User: Which surface of the target, Coenzyme PQQ synthesis protein D (PqqD) from Zhihengliuella, does this nanobody cover?

Target: MTAAAMERRTVWSRSENVAEVPSPDEGRYAVLPLGPGQEVPLILAGTGAAVWEEVAAGGTTEALVERLAARYDVAPEAIFGQVCAFLDELAGRHLISGVSHND

Starting nanobody: EVQLQESGGGLVQAGGSLRLSCAASGRTSSIIVSGWFRQAPGKEREFVAEISRSGGNTYYADSVKGRFTISRDNAKNTVYLQMNSLKPEDTAVYYCAADDGYPFGWEYWGQGTQVTVSS

In silico complex, binder last:
Amino acid sequence: MTAAAMERRTVWSRSENVAEVPSPDEGRYAVLPLGPGQEVPLILAGTGAAVWEEVAAGGTTEALVERLAARYDVAPEAIFGQVCAFLDELAGRHLISGVSHND
Amino acid sequence: EVQLQESGGGLVQAGGSLRLSCAASGRTSSIIVSGWFRQAPGKEREFVAEISRSGGNTYYADSVKGRFTISRDNAKNTVYLQMNSLKPEDTAVYYCAADDGYPFGWEYWGQGTQVTVSS
């Protein structure tokens, strides 16, 4: 079953109610979805920080994967599954949201 | 799994140079970016440098720009940190790290190698 991130034309954006601060320790961002039940910030570093940055730039799953692939000098197909899995994880944590195409 | 092993640490005088090595083994083809971090006594671990798998993209912490150079030799699965113009404040345990792109970054770490810069 294909998750929303596997749909190449799903358009991603950061959720409206997310706090973001630079992490002075080891990460580039500490992010926290604001709302009931949220207790611990998620630390995004390395490739995780890169995905978070590209979601802020917006665009479809395909566009995000292409930009990330160029950033790390790898083929888009080599990272497509991993990026999709991470987008779904961020969405499940309410850090990002996707709008699916109606095909 | 990926395993990382650092080497090359030691005692050096201020102004001197050292080269650290990080040998990777295991599923090294899954690594997308490799990096170096350091931790001084009583301080939190901090980022030093990172390099893409191809070696084409590098990034450095401001405190080391112009003095440290990260590089890699993919035939040997080894990442290097050339440290020049060393200062006492560079004294720390240096850790190699690797990121295979899932789930949230730097998942693999070495045991660390001590660098001590005497004044």

Model: It covers a strand and turn leading into a helix at target Ala45, Gly46 and Thr47, a patch from Arg71 to Asp73, and Phe86 on another helix. The binder's CDR3 meets the first and third sites, while CDR1 and CDR2 meet the second. Numbering is sequential along each chain, with no antibody scheme. All structures and binding effects here are computed, not measured.

User: The starting nanobody is the reference until a design beats it. Its CDR3 Tyr102 only grazes target Gln82 and Ala85. What does Y102V do?

Model: The swap is predicted to be neutral, so the reference stays. Valine still brushes Gln82, which suggests that the tyrosine contributes little.

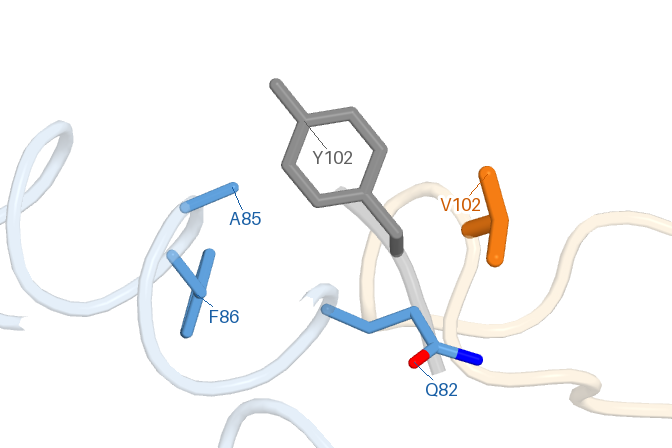
Y102V near target Gln82, Ala85 and Phe86, with the old side chain gray, the new one orange and target residues blue. Only one of the repeated predictions is pictured each time, with dashes for its possible hydrogen bonds; the discussion ignores those that don't recur across predictions.

User: What about Y102S, at the same loosely engaged position?

Model: This too is predicted to be tolerated, without displacing the reference. Serine lightly touches target Thr47, and binder Pro103 now rests against target Phe86, for no net gain.

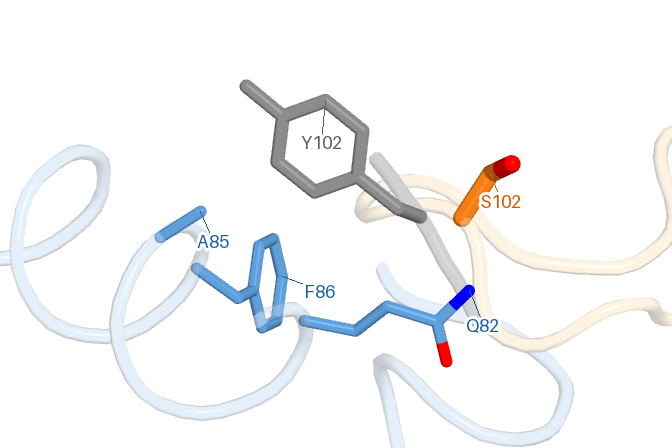
Y102S near target Gln82, Ala85 and Phe86.

User: In CDR3, Asp99 packs against target Thr47 and hydrogen-bonds to its side chain and backbone, while Trp106 lies on target Ala45 and Gly46. How do D99T and W106L fare together?

Model: The design underperforms in silico. It has no reliable pose, and this pair alone cannot show which swap is responsible.

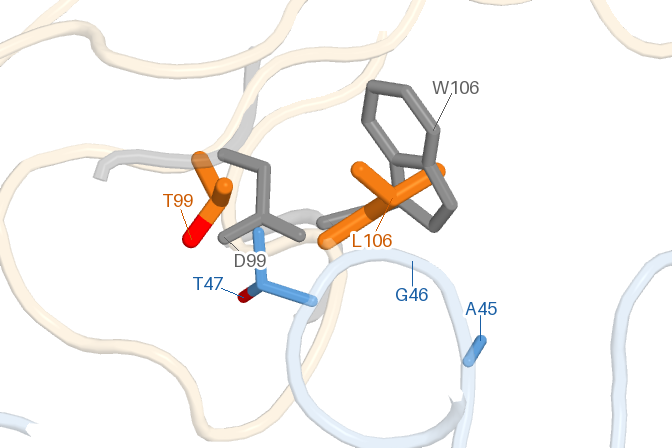
D99T and W106L beside target Ala45, Gly46 and Thr47.

User: And D99T alone, changing only that partner of target Thr47?

Model: It is predicted to be damaging by itself, again with no dependable pose. Threonine is shorter and lacks the carboxylate, so it probably cannot reproduce both hydrogen bonds.

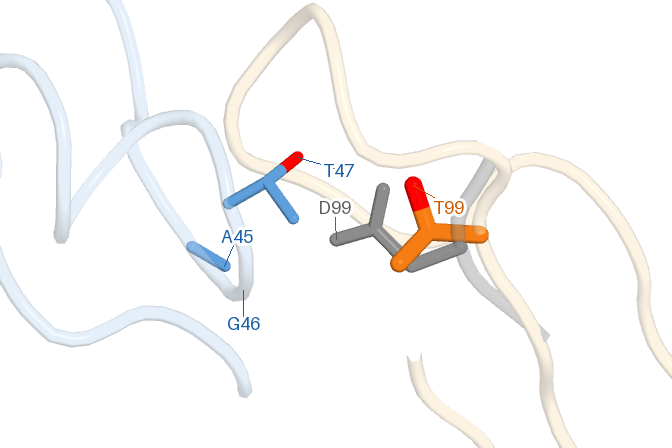
D99T, laid onto the reference pose, beside target Ala45, Gly46 and Thr47.

User: Asn57 in CDR2 hydrogen-bonds to the backbone of target Arg71. What happens with N57E?

Model: This design is expected to be a weaker binder, and its placement is uncertain. Glutamate may bring an unwelcome negative charge near backbone carbonyls and target Asp73.

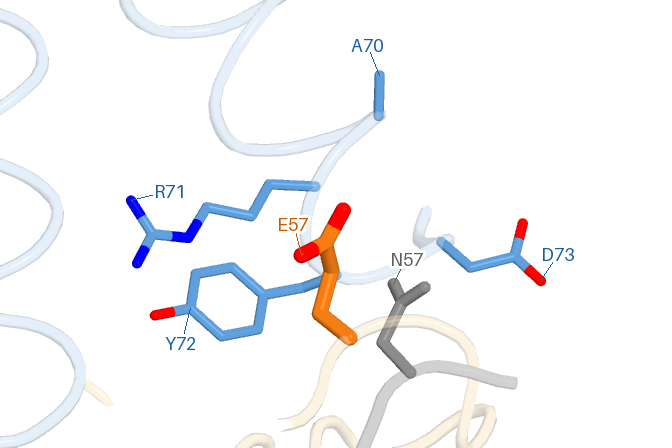
N57E beside target Ala70, Arg71, Tyr72 and Asp73.

User: Ile32 in CDR1 packs against target Tyr72, and Arg53 in CDR2 skims target Val74. What about I32T with R53K?

Model: Together they are predicted to be deleterious, and no trustworthy pose emerges. Less nonpolar surface against Tyr72 is a plausible cause, but neither swap is isolated.

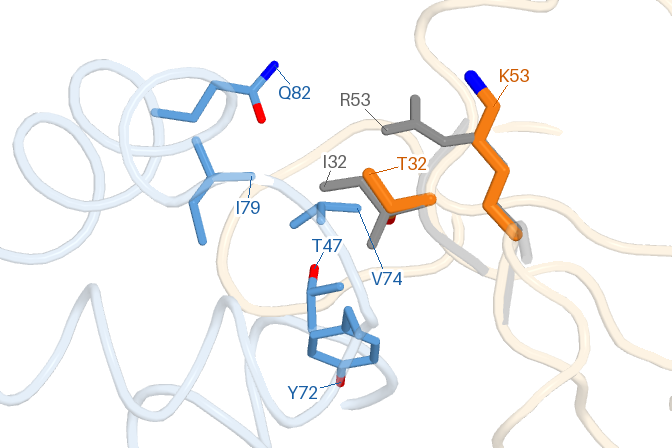
I32T and R53K, laid onto the reference pose, near target Tyr72, Val74 and Ile79.

User: Suppose R53S comes with Y102F, changing the light contacts with target Val74 and with Gln82 and Ala85?

Model: This design outperforms the start in silico and becomes the reference, carrying both swaps forward. Ser53 has no persistent target contact. Phe102 nestles among target Thr47, Val51, Leu68, Tyr72, Ile79, Gln82 and Val83, and its backbone hydrogen-bonds to Thr47. Binder Phe104 also gains a backbone-to-backbone bond with target Ala45. Shedding the hydroxyl plausibly lets the ring enter a largely hydrophobic pocket, although Ser53 may share the credit.

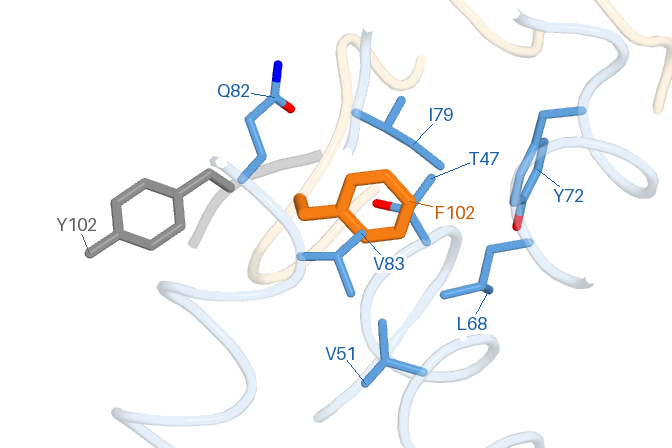
Y102F with target Thr47, Val51, Leu68, Tyr72, Ile79, Gln82 and Val83.

User: Gly105 in CDR3 sits lightly along target residues Ala45 to Gly48. How does G105D do?

Model: It is predicted to be severely damaging, with no credible pose. There may be no room for a side chain so near the target backbone, or the loop may need glycine's flexibility.

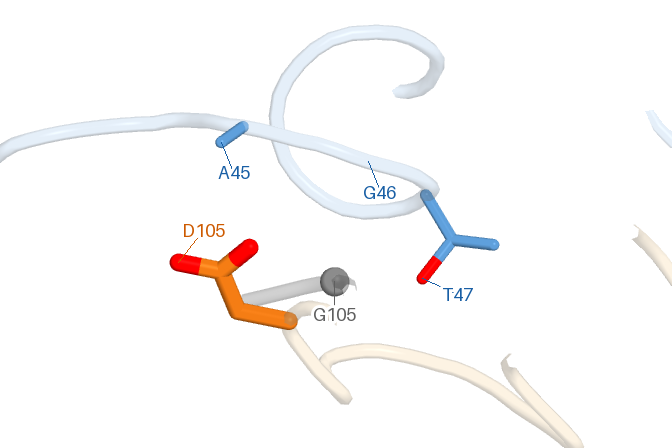
G105D beside target Ala45, Gly46 and Thr47.

User: What does D99Y do, at the aspartate that bonds twice to target Thr47?

Model: The design is expected to be a much weaker binder, and its docking is unresolved. Tyrosine, like threonine, lacks the compact carboxylate that seems to suit this site, and it adds considerable bulk.

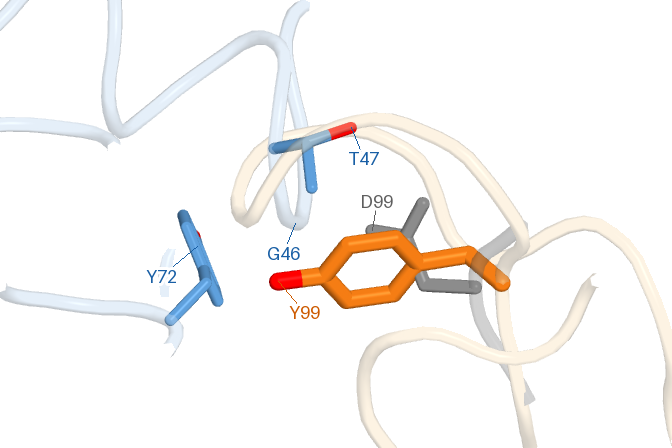
D99Y, laid onto the reference pose, near target Gly46, Thr47 and Tyr72.

User: And W106L alone, where the tryptophan covers target Ala45 and Gly46?

Model: It underperforms the reference by a wide margin in silico and yields no reliable pose. Those small target residues leave a flat patch, which a broad indole probably covers better than a branched leucine.

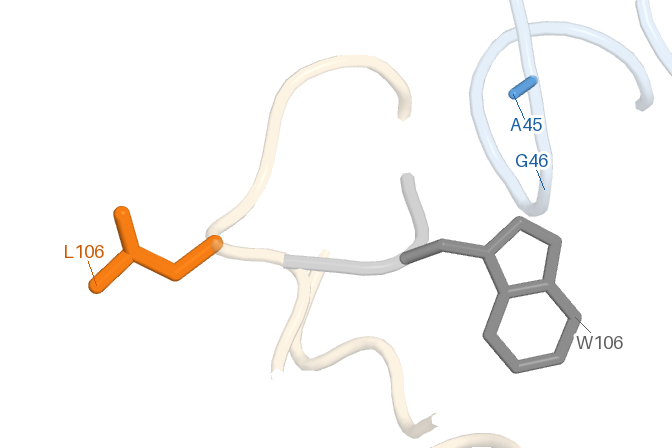
W106L, laid onto the reference pose, beside target Ala45 and Gly46.

User: Gly101 in CDR3 makes only glancing contact with target Thr47 and Gln82. What about G101D?

Model: The swap is predicted to be strongly deleterious, leaving the pose uncertain. Such faint contacts do not explain that, but glycine may allow the bend that seats neighbouring Phe102.

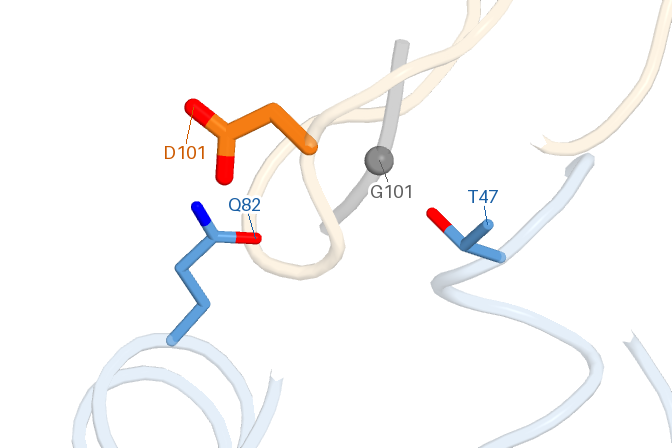
G101D near target Thr47 and Gln82.

User: In the current reference, Asn57 hydrogen-bonds to the backbones of target Ala70 and Arg71. What does N57D do?

Model: A much weaker binder is expected, with no convincing pose. Aspartate is about the size of asparagine, so this result, like that for glutamate, points to negative charge as the problem.

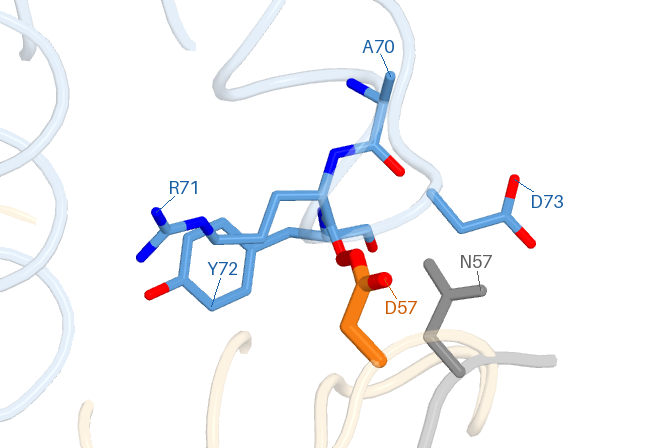
N57D beside target Ala70, Arg71, Tyr72 and Asp73.

User: Phe102 occupies the pocket lined by target Val51, Leu68, Tyr72, Ile79 and Val83. How does F102H compare?

Model: It underperforms in silico. Histidine merely grazes target Gln82. Binder Asn57 loses its bond to target Ala70, and binder Phe104 loses its packing on target Leu42 and its backbone bond with Ala45. A polar ring seems poorly suited to burial here.

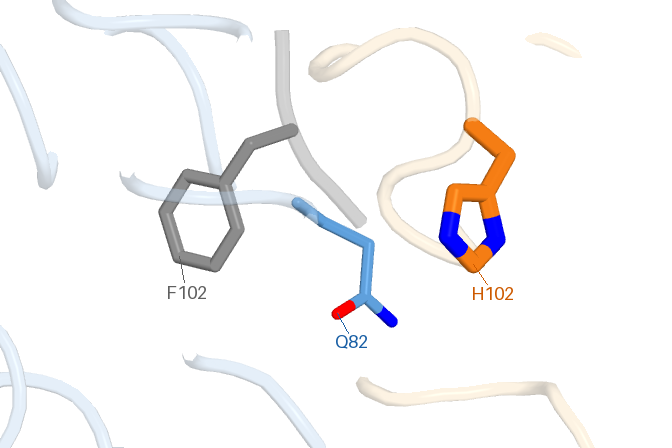
F102H near target Gln82, with the reference binder laid onto the new pose.

User: Next door, Pro103 leans on target Phe86. What happens with P103D?

Model: The swap is predicted to be advantageous, and this design becomes the reference. Asp103 makes a backbone-to-backbone hydrogen bond with target Gly48. Binder Gly101 gains a backbone bond to target Thr47, and binder Phe104 packs against target Leu44. Proline has no backbone NH to donate, so the gain may owe more to removing it than to adding an acid.

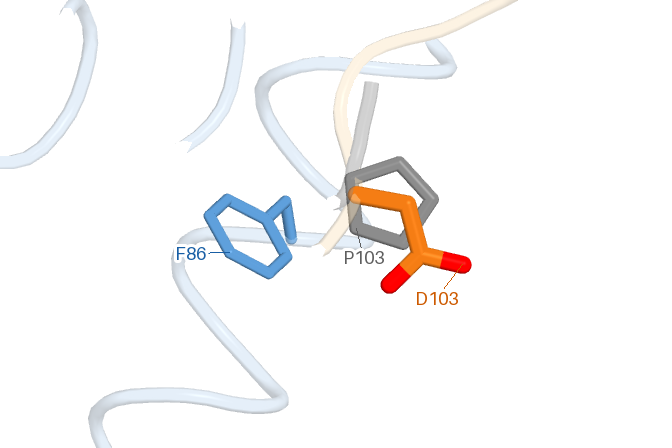
P103D beside target Phe86.

User: What about F102L, where the ring fills that pocket and the backbone now bonds to target Gln82?

Model: It is predicted to be highly damaging. Leucine packs only against Gln82, and binder Asp103 loses its bond with target Gly48. Framework contacts shift too, with binder Glu44 and Arg45 meeting target Pro24 and Asp25, respectively. Hydrophobicity alone appears insufficient: the pocket seems to want a flat, nonpolar ring.

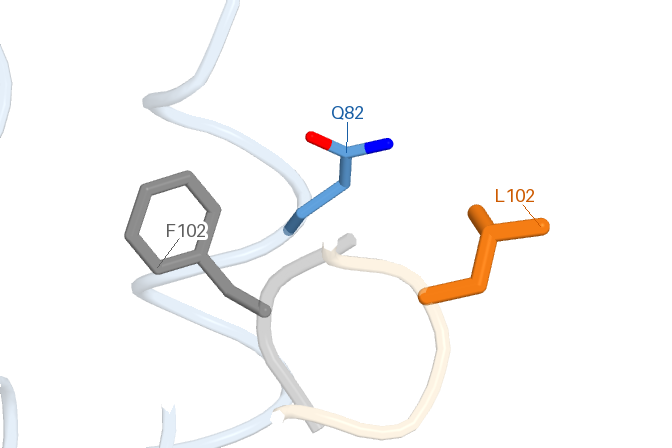
F102L near target Gln82, with the reference binder laid onto the new pose.

User: How does N57F fare, at the asparagine bonded to the backbones of target Ala70 and Arg71?

Model: It is predicted to be neutral, and the reference keeps Asn57. Phenylalanine just brushes Arg71, while binder Asp62 comes near the like-charged target Asp25. The hydrogen bonds therefore look dispensable, which supports charge as the reason both acids do poorly.

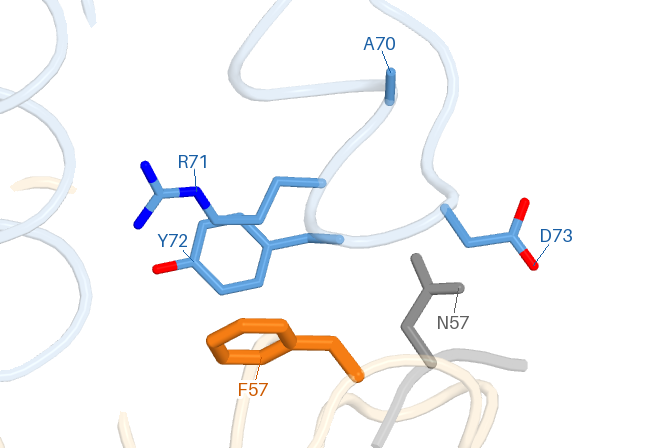
N57F beside target Ala70, Arg71, Tyr72 and Asp73.

User: Asp100 in CDR3 has only a faint contact with target Gln82. What does D100E do?

Model: This design is expected to be a stronger binder and takes over as the reference. Glu100 still hardly meets Gln82, so its own contacts do not explain the gain. Elsewhere, a backbone bond to target Thr47 passes from binder Gly101 to Phe102. Binder Phe47 gains a backbone bond to target Glu26, whose acidic neighbour is now binder Glu46 instead of Glu44. The longer side chain may subtly reseat the loop.

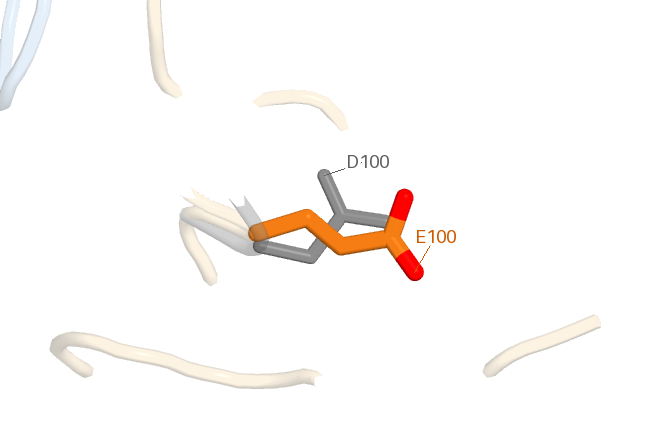
D100E, with no target residue close enough to be drawn.

User: Glu100 skims target Gln82, and Trp106 covers target Ala45 and Gly46. What about E100D with W106Y?

Model: In silico, the pair underperforms badly. Asp100 stays marginal, and Tyr106 packs against Gly46 only. The backbone bonds gained with Glu100 revert, although binder Phe102 and Phe104 pick up target Phe86 and Leu42, respectively. A smaller ring may cover the patch less well, but the design also undoes a beneficial swap, so tyrosine's share is unclear.

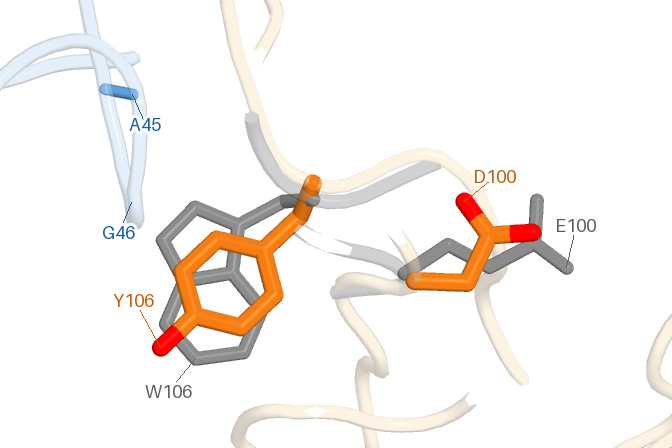
W106Y and E100D, with target Ala45 and Gly46.

User: Val33 in CDR1 rests against target Tyr72. How does V33D do?

Model: It is predicted to be deleterious. Asp33 still contacts Tyr72, but the bond from binder Phe47 to target Glu26 disappears, and the one to target Thr47 returns from binder Phe102 to Gly101. Pressing a carboxylate against an aromatic ring probably costs hydration with little in return.

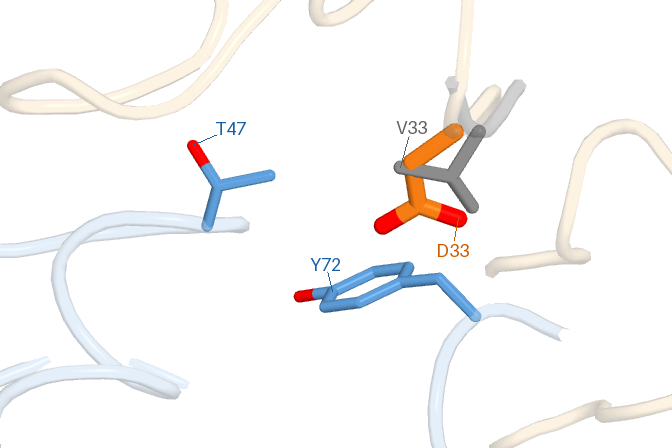
V33D near target Thr47 and Tyr72.

User: Which design is best overall?

Model: It is the one carrying R53S, D100E, Y102F and P103D. It is expected to be a much stronger binder than the start, although its modelled interface is only moderately certain.

Final nanobody: EVQLQESGGGLVQAGGSLRLSCAASGRTSSIIVSGWFRQAPGKEREFVAEISSSGGNTYYADSVKGRFTISRDNAKNTVYLQMNSLKPEDTAVYYCAADEGFDFGWEYWGQGTQVTVSS

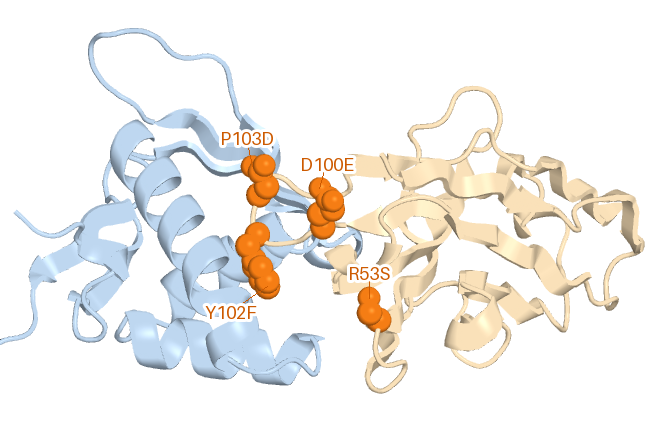
The whole final complex, with the target pale blue, the binder pale orange and side chains that differ from the start as orange spheres.

User: So what does this target want from a binder?

Model: The predictions favor an interface carried by CDR3. Of the residues tried at binder position 102, only phenylalanine fills the hydrophobic pocket between the target's helices. They also favor Asp99 for its bonds to target Thr47, broad Trp106 over target Ala45 and Gly46, and glutamate over aspartate at 100. Aspartate beats proline at 103, probably by freeing the backbone to bond with target Gly48. Binder Phe104 adds packing on target Leu44 and Phe86, though no swap tests it.

Outside CDR3, the predictions favor nonpolar side chains against target Tyr72 at binder position 33 and, less certainly, 32, with an uncharged residue at 57. They argue against acids at binder positions 33 and 57, against replacing Gly101 or Gly105 with aspartate, and against trading the rings of Phe102 or Trp106 for leucine.